# Editing a nanobody against a GIY-YIG domain-containing protein

The target is a GIY-YIG domain-containing protein from Sphingomonadales.

Target sequence: MEKGGHVYILANRRQGALYVGVTSDLMRRMSEHRQGLTPGFTLEHGIHRLVWLEQFGEILPAIAWEKLLKKWHRDWKIRLIEEANPDWHDLAVSILGFAPMNAAYPASAGDGPRPSPG

Starting nanobody, numbered sequentially along the chain: EVQLVESGGGLVQPGGSLRLSCAASGFTFMFHTMYWVRQAPGKGLEWVSEISGPVGDTKYPQSVRGRFTISRDNAKNTLYLQMNSLRPEDTAVYYCAKRKPGSLSLDPLEAIDVRGQGTLVTVSS

This is the structural model for those sequences.
Amino acid sequence: MEKGGHVYILANRRQGALYVGVTSDLMRRMSEHRQGLTPGFTLEHGIHRLVWLEQFGEILPAIAWEKLLKKWHRDWKIRLIEEANPDWHDLAVSILGFAPMNAAYPASAGDGPRPSPG
Amino acid sequence: EVQLVESGGGLVQPGGSLRLSCAASGFTFMFHTMYWVRQAPGKGLEWVSEISGPVGDTKYPQSVRGRFTISRDNAKNTLYLQMNSLRPEDTAVYYCAKRKPGSLSLDPLEAIDVRGQGTLVTVSS
């Protein structure tokens, strides 16, 4: 009894740094990325905008797709994003219903801890 | 412009076989999950099969499992449906369809972005 999954791509800006991930719980995973709760590459480079996603009915096909996508040349990843999302909109807002990110805050980890919204 | 053009329909006797084809253009075919769906006379649209992009995973409803085989040739931008052991209830217009990128629906019929004009399959004595 496997639950479905999602493969997704995050970016820090239009044609910026890209991160490919897979998850069985898209809402929770996107919340974690946007709150800076995922240590590592994405937090350090401010990579939090969801620019592409695909749903799978089972997690194993999603994992297989994510592995292939991670190995693609950057040009193919950009082509994949722009075919469906030419303006690099944040799909977490438009599809998943999250609030827009605050563009006034730096995306870089080098700016220190952010205040929690009150 | 996304275009999907089905072919291969016709009249066949019960127990017979047909192979449907769908020529795709206007999008990067290998990126997208594709479907076959059908509409019997006087009935609603019914999902018949699914194949994912580069991975090629397939799915079928119980009504056709073991009789129909979906496949794709990403180099030729072509989707196929091999239909074996055809029954009168398989009579329908068959459509090739493209899944909407980013759809969250688990229902393939809710996730269709574009479908073709269809090809008629009639299974009759």
């Amino acid at each position: 009894m496997e639950k479905g999954g999602h493969v997704y791509i995050l970016a820090n800006r239009r044609q910026g740094a890209l991160y490919v991930g897979v998850t069985s719980d898209l809402m929770r995973r996107m919340s974690e990325h946007r709150q800076g709760l995922t240590p590592g590459f994405t937090l350090e480079h401010g990579i939090h905008r969801l620019v592409w996603l695909e749903q799978f009915g089972e997690i194993l096909p999603a994992i297989a797709w994510e592995k292939l996508l991670k190995k693609w040349h950057r040009d193919w990843k950009i082509r994949l994003i722009e075919e469906a999302n030419p303006d690099w909109h944040d799909l977490a807002v438009s599809i998943l219903g999250f609030a827009p990110m605050n563009a006034a805050y730096p995306a870089s980890a080098g700016d220190g801890p952010r205040p929690s919204p009150g | 412009e996304v275009q999907l053009v089905e072919s291969g329909g016709g009249l066949v006797q019960p127990g017979g076989s047909l192979r449907l084809s769908c020529a795709a253009s206007g999008f990067t075919f290998m990126f997208h999950t594709m479907y076959w769906v059908r509409q019997a006379p006087g009935k609603g649209l019914e999902w018949v099969s699914e194949i994912s992009g580069p991975v090629g995973d397939t799915k079928y409803p119980q009504s056709v499992r073991g009789r129909f085989t979906i496949s794709r040739d990403n180099a030729k931008n072509t989707l196929y449906l091999q239909m074996n052991s055809l029954r009168p209830e398989d009579t329908a217009v068959y459509y090739c369809a493209k899944r909407k990128p980013g759809s969250l629906s688990l229902d393939p019929l809710e996730a269709i972005d574009v479908r073709g004009q269809g090809t008629l399959v009639t299974v009759s004595s």

All structures and effects on binding described here are computed, and none has been tested by experiment.

## Step 1: L106W

The edit L106W, in the binder's CDR3, improves the modelled interface and is carried forward. Leucine rests against target Q55 alone. Tryptophan keeps that contact and extends along the target chain to F56 and G57. Its broad, flat ring can cover both side-chain and backbone atoms, so the gain probably comes from burying surface that leucine cannot reach.

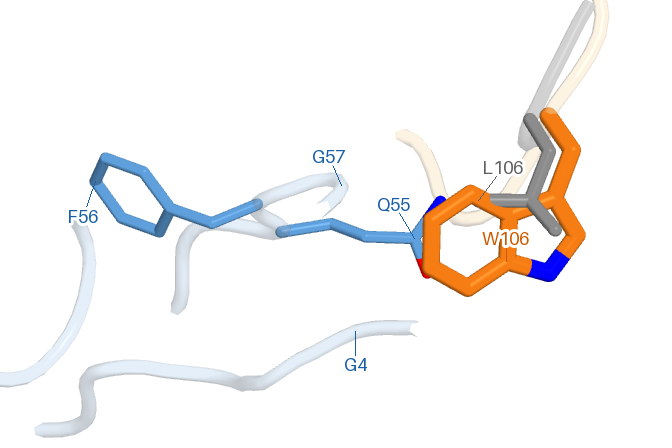
Binder edit L106W beside target Q55, F56 and G57, with the old side chain in gray, the new one in orange and target residues in blue. Throughout, dashed lines are the polar contacts of just the one model drawn; the discussion ignores those that don't recur across predictions.

## Step 2: S103L

With S103L in CDR3, the design ranks far lower than the best design so far, and serine stays. Binder S103 only grazes target Q55, yet with leucine there the nanobody can no longer be placed reliably on the target. That leaves no new contacts to interpret. One possibility is that the loop needs a small residue here to hold its shape.

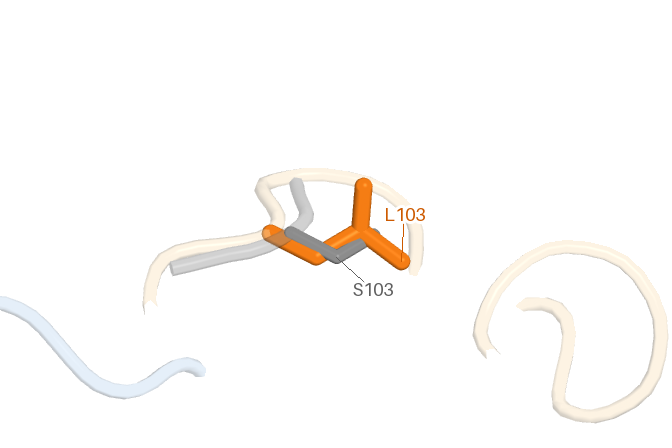
Binder edit S103L, with no target residue near enough to be drawn.

## Step 3: S103T

Computed binding goes down with S103T, and the edit is dropped. Threonine brushes target Q55 just as serine does, so the contacts do not explain the loss. It retains the hydroxyl but adds a methyl group close to the backbone. Both replacements tried here are larger than serine, and the bulkier one fares worse, which suggests limited room within the loop.

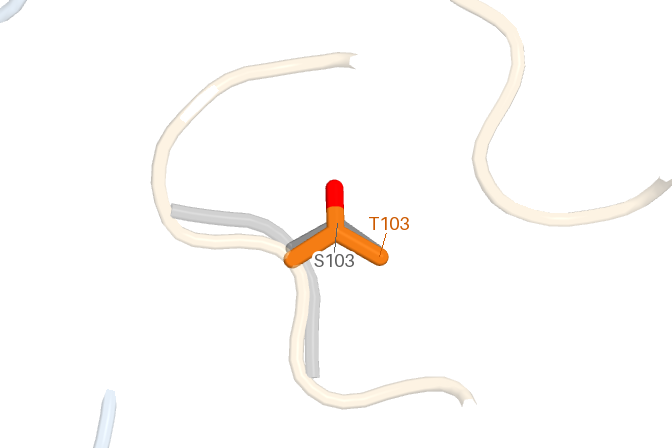
Binder edit S103T, with no target residue within drawing distance.

## Step 4: D57S

The CDR2 edit D57S leaves the ranking about the same and is not adopted. Aspartate and serine both lie against target P61. Proline offers no charge for a carboxylate to pair with, so this contact appears to be served equally well by a short neutral side chain.

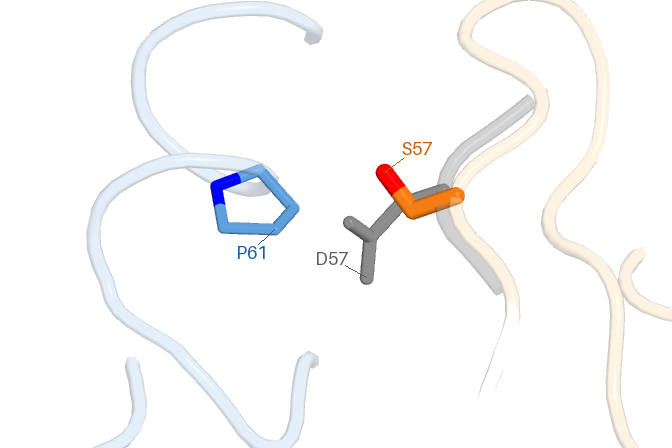
Binder edit D57S next to target P61.

## Step 5: F27V

F27V, in CDR1, is superior by the score and joins L106W in the best design so far. Phenylalanine and valine each make only marginal contact with target E83. The visible change lies in another loop, where the backbone of binder G102 gains a hydrogen bond to the backbone of target L53. The smaller side chain may let the loops settle differently against the target, which would make the benefit indirect.

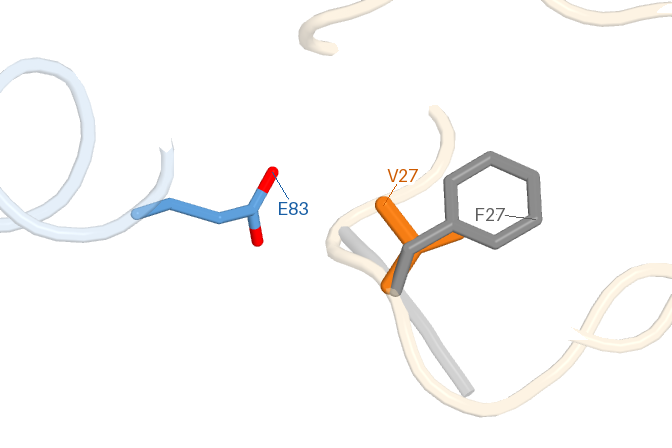
Binder edit F27V near target E83.

## Step 6: F31R

The modelled interface deteriorates sharply with F31R in CDR1, so phenylalanine is retained. Binder F31 nestles among target W72, W76, R79, L80 and E83, where its ring meets aromatic and aliphatic surfaces. With arginine, the prediction yields no dependable arrangement of the complex. A likely cause is the cost of putting a positive charge into a largely hydrophobic site that already has target R79 at its edge.

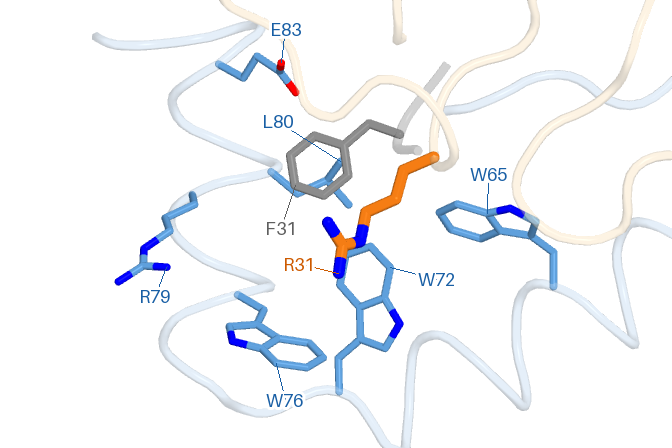
Binder edit F31R among target W65, W72, W76, R79, L80 and E83.

## Step 7: L104N

L104N in CDR3 sends computed binding far down and is discarded. Binder L104 does two jobs: its backbone hydrogen-bonds to target Q55, and its side chain leans on target I95. The asparagine variant has no trustworthy docked position. Asparagine is close to leucine in size and could offer the same backbone bond, so the loss of hydrophobic character is the more plausible explanation.

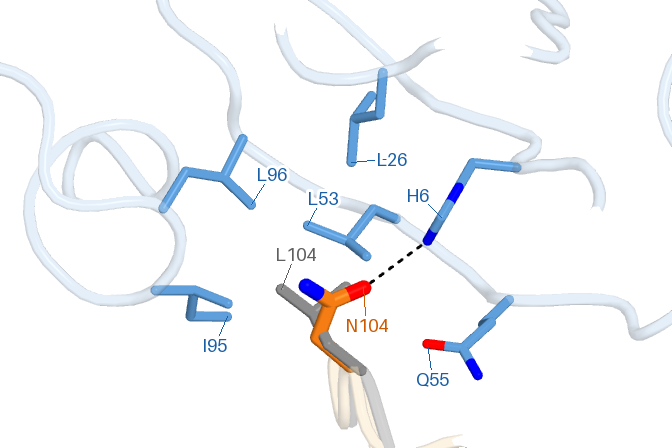
Binder edit L104N with target H6, L26, L53, Q55, I95 and L96.

## Step 8: T33K

The design carrying T33K in CDR1 ranks lower, and threonine remains. Binder T33 only skims target E54 at this stage. Lysine skims both E54 and Q55 but forms no salt bridge, while the backbone hydrogen bond between binder G102 and target L53 disappears. The long side chain may disturb CDR3 without earning anything in return. Placing opposite charges near each other does not ensure that they pair.

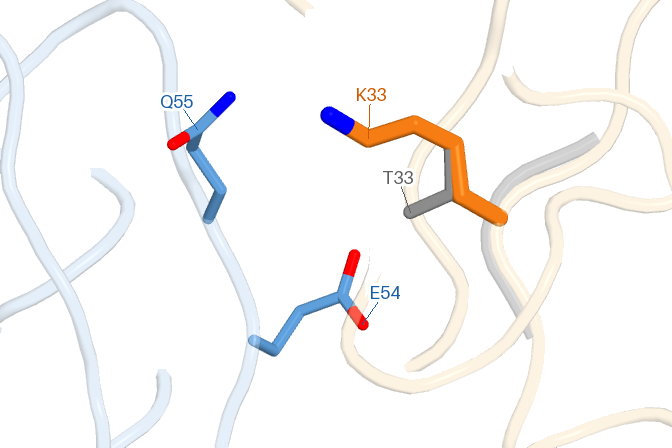
Binder edit T33K beside target E54 and Q55.

## Step 9: G102F

Computed binding goes up with G102F in CDR3, and the edit is kept alongside F27V and L106W. Glycine contributes only its backbone hydrogen bond to target L53. Phenylalanine gives up that bond and fits its ring against target W52, L53, A84, N85, L91 and I95, a mostly hydrophobic patch.

Polar contacts shift too: binder T33 gains a hydrogen bond to target E54, while binder R99 loses its salt bridge to the same residue. The newly buried nonpolar surface probably outweighs the polar contacts surrendered.

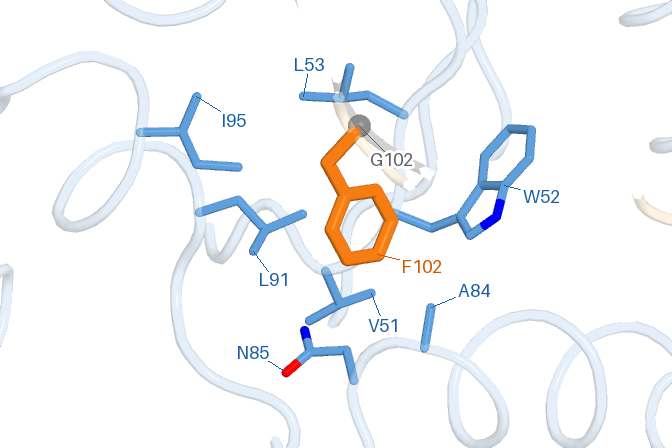
Binder edit G102F with target V51, W52, L53, A84, N85, L91 and I95.

## Step 10: D107N

D107N in CDR3 makes no appreciable difference to the score, so aspartate stays. Neither side chain holds a lasting contact with the target. Removing a charge while preserving shape seems to matter little at a position that has no partner across the interface.

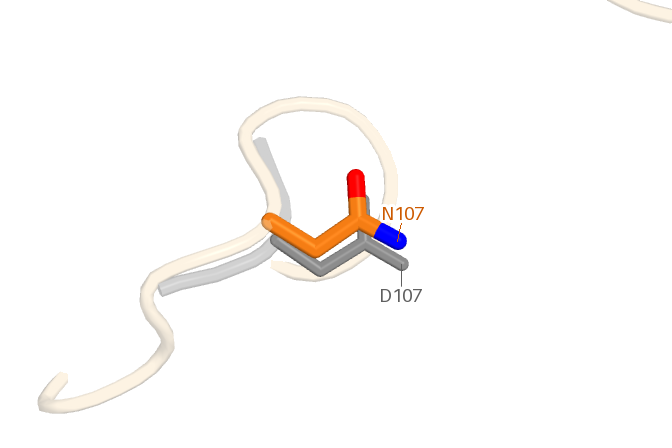
Binder edit D107N, with no target residue close enough to appear.

## Step 11: H32Y

With H32Y in CDR1, the design ranks about level with the best design so far and is not taken forward. Histidine hydrogen-bonds to target E83, and tyrosine does the same while also resting against that residue. Elsewhere, binder R99 regains its salt bridge with target E54, and binder M30 loses contact with target W76. These changes may offset one another, or the preserved hydrogen bond may be what chiefly matters here.

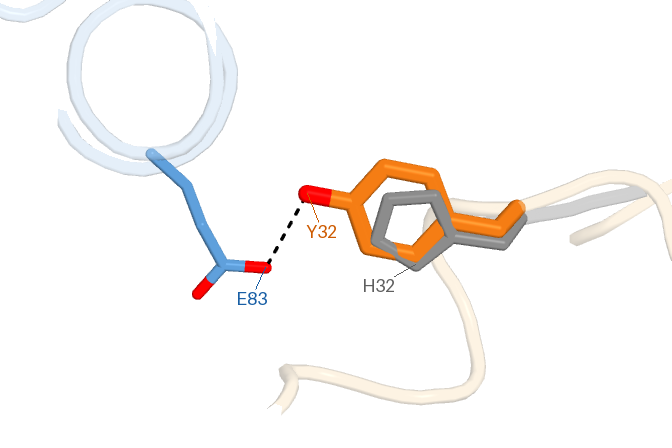
Binder edit H32Y next to target E83.

## Step 12: G56S

Computed binding holds steady after G56S in CDR2, and glycine is left in place. Neither residue engages the target consistently. The loop apparently accepts a small side chain here, but the added hydroxyl finds no target group to bond with.

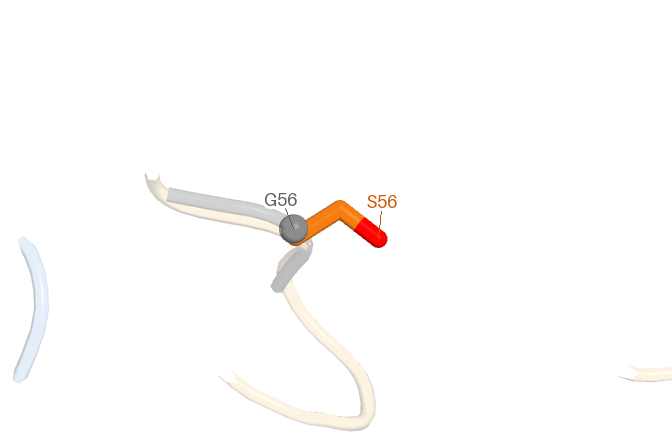
Binder edit G56S, with no target residue in drawing range.

## Step 13: P101L

P101L in CDR3 is inferior by the score and is set aside. Proline and leucine both sit against target A84, although the variant loses the contact between binder M30 and target W76. That contact also vanishes in step 11 with no net penalty, so it is a weak explanation. Proline restricts the backbone, and its rigidity may help present the neighbouring binder F102 to the target.

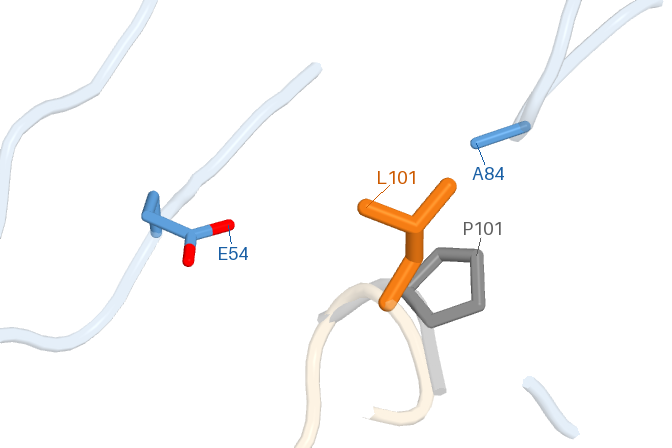
Binder edit P101L near target E54 and A84.

## Step 14: T28Y

The ranking is essentially unchanged by T28Y in CDR1, and threonine is retained. The side chain of binder T28 hydrogen-bonds to target R79 and E83. Tyrosine replaces those bonds with close packing against target W76, R79 and E83, while the backbone hydrogen bond to E83 survives. This looks like an even exchange of polar bonding for surface coverage.

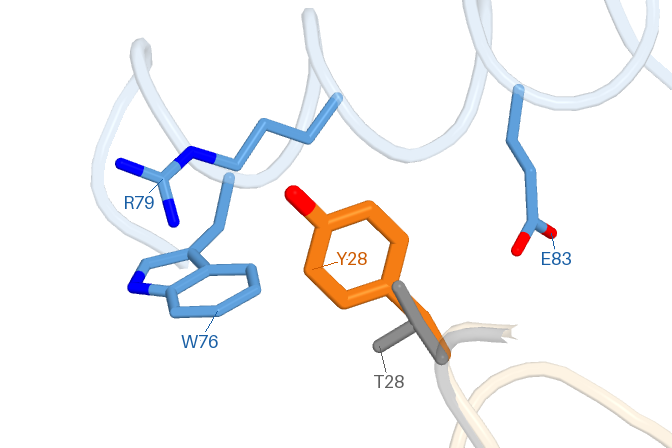
Binder edit T28Y beside target W76, R79 and E83.

## Step 15: S105T

S105T in CDR3 scores much like the best design so far, which stays as it is. Both residues hydrogen-bond to target Q55 through the binder backbone, an interaction that need not depend on the side chain. Binder M30 again parts from target W76 at no evident cost. The same substitution lowers the ranking at binder position 103, so whether an edit is conservative depends on where it sits.

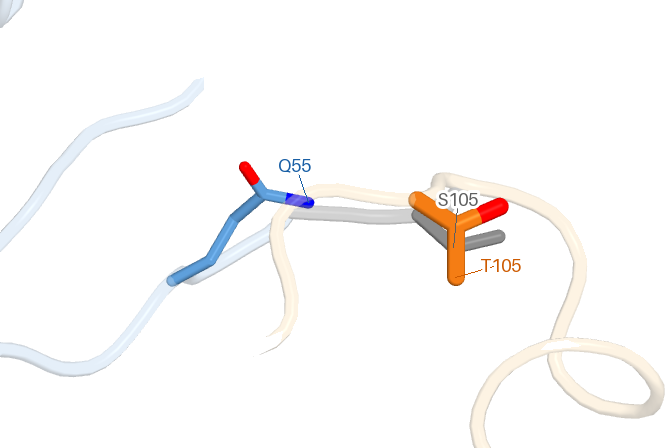
Binder edit S105T next to target Q55.

## Step 16: F102Q

With F102Q in CDR3 the modelled interface deteriorates, and phenylalanine keeps its place. Glutamine still reaches target L53 and L91 but lacks the ring's contacts with W52, A84, N85 and I95. The salt bridge from binder R99 to target E54 returns without making up the difference. Both glycine and glutamine rank below phenylalanine, which supports the inference that this patch rewards a large hydrophobic side chain.

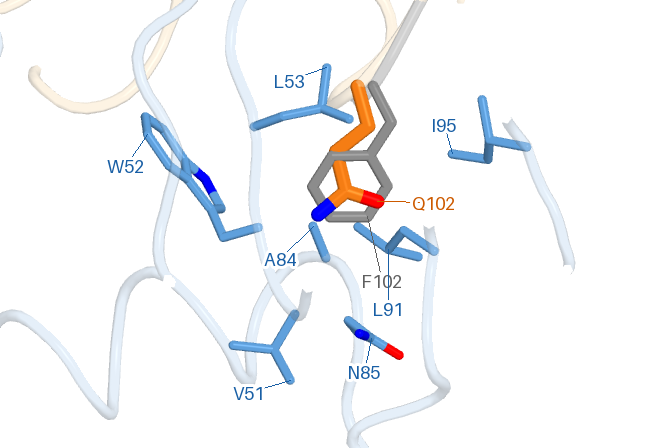
Binder edit F102Q with target V51, W52, L53, A84, N85, L91 and I95.

## Step 17: F31R

F31R, now made in a design that contains G102F, again ranks far lower and is rejected. This time the new contacts can be examined. Phenylalanine lies against target W72, W76, R79, L80 and E83. Arginine keeps L80 and forms a salt bridge with E83, but it leaves the tryptophans and brings its positive charge close to that of R79.

Other binder residues are affected as well: T28 loses a hydrogen bond to target E83, M30 separates from target W76, and V55 separates from target A64. The salt bridge apparently cannot compensate for lost aromatic packing, charge repulsion and a loosened interface.

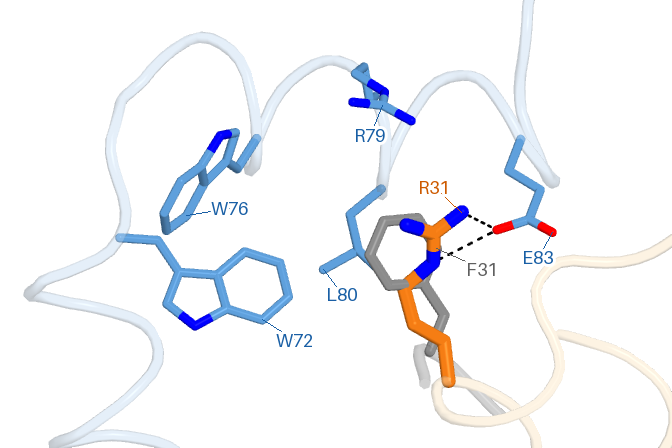
Binder edit F31R among target W72, W76, R79, L80 and E83.

## The resulting design

The best design overall is the one from step 9, which combines F27V, G102F and L106W. It ranks far higher than the starting nanobody, and its interface is predicted with confidence.

Final sequence: EVQLVESGGGLVQPGGSLRLSCAASGVTFMFHTMYWVRQAPGKGLEWVSEISGPVGDTKYPQSVRGRFTISRDNAKNTLYLQMNSLRPEDTAVYYCAKRKPFSLSWDPLEAIDVRGQGTLVTVSS

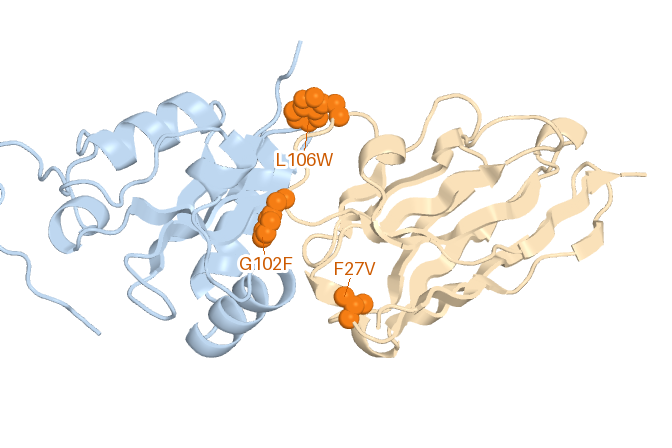
The whole final complex, with the target in pale blue, the binder in pale orange and the side chains that differ from the start as orange spheres.

## What this target wants from a binder

The predictions favor hydrophobic anchors in CDR1 and CDR3. Binder F31 sets an aromatic ring against target W72, W76 and L80, and binder F102 sets another in the patch around target W52, L53, L91 and I95. Binder L104 supplies a nonpolar side chain beside target I95, while the broad ring of binder W106 covers target Q55 to G57. At binder position 27, valine is preferred to phenylalanine, probably for indirect reasons.

Hydrogen bonds surround these anchors in the model: binder T28 and H32 engage target E83, binder T33 engages target E54, and the backbone of binder L104 and S105 engages target Q55. Binder positions 28, 32, 56, 57, 105 and 107 tolerate the replacements tried, with no clear gain.

The predictions argue against arginine at binder position 31, polar amides at 102 or 104, and lysine at 33. They also favor keeping proline at 101 and a small serine at 103, which may shape CDR3. Above all, they disfavor giving up a well-packed aromatic ring, even when a salt bridge appears in exchange.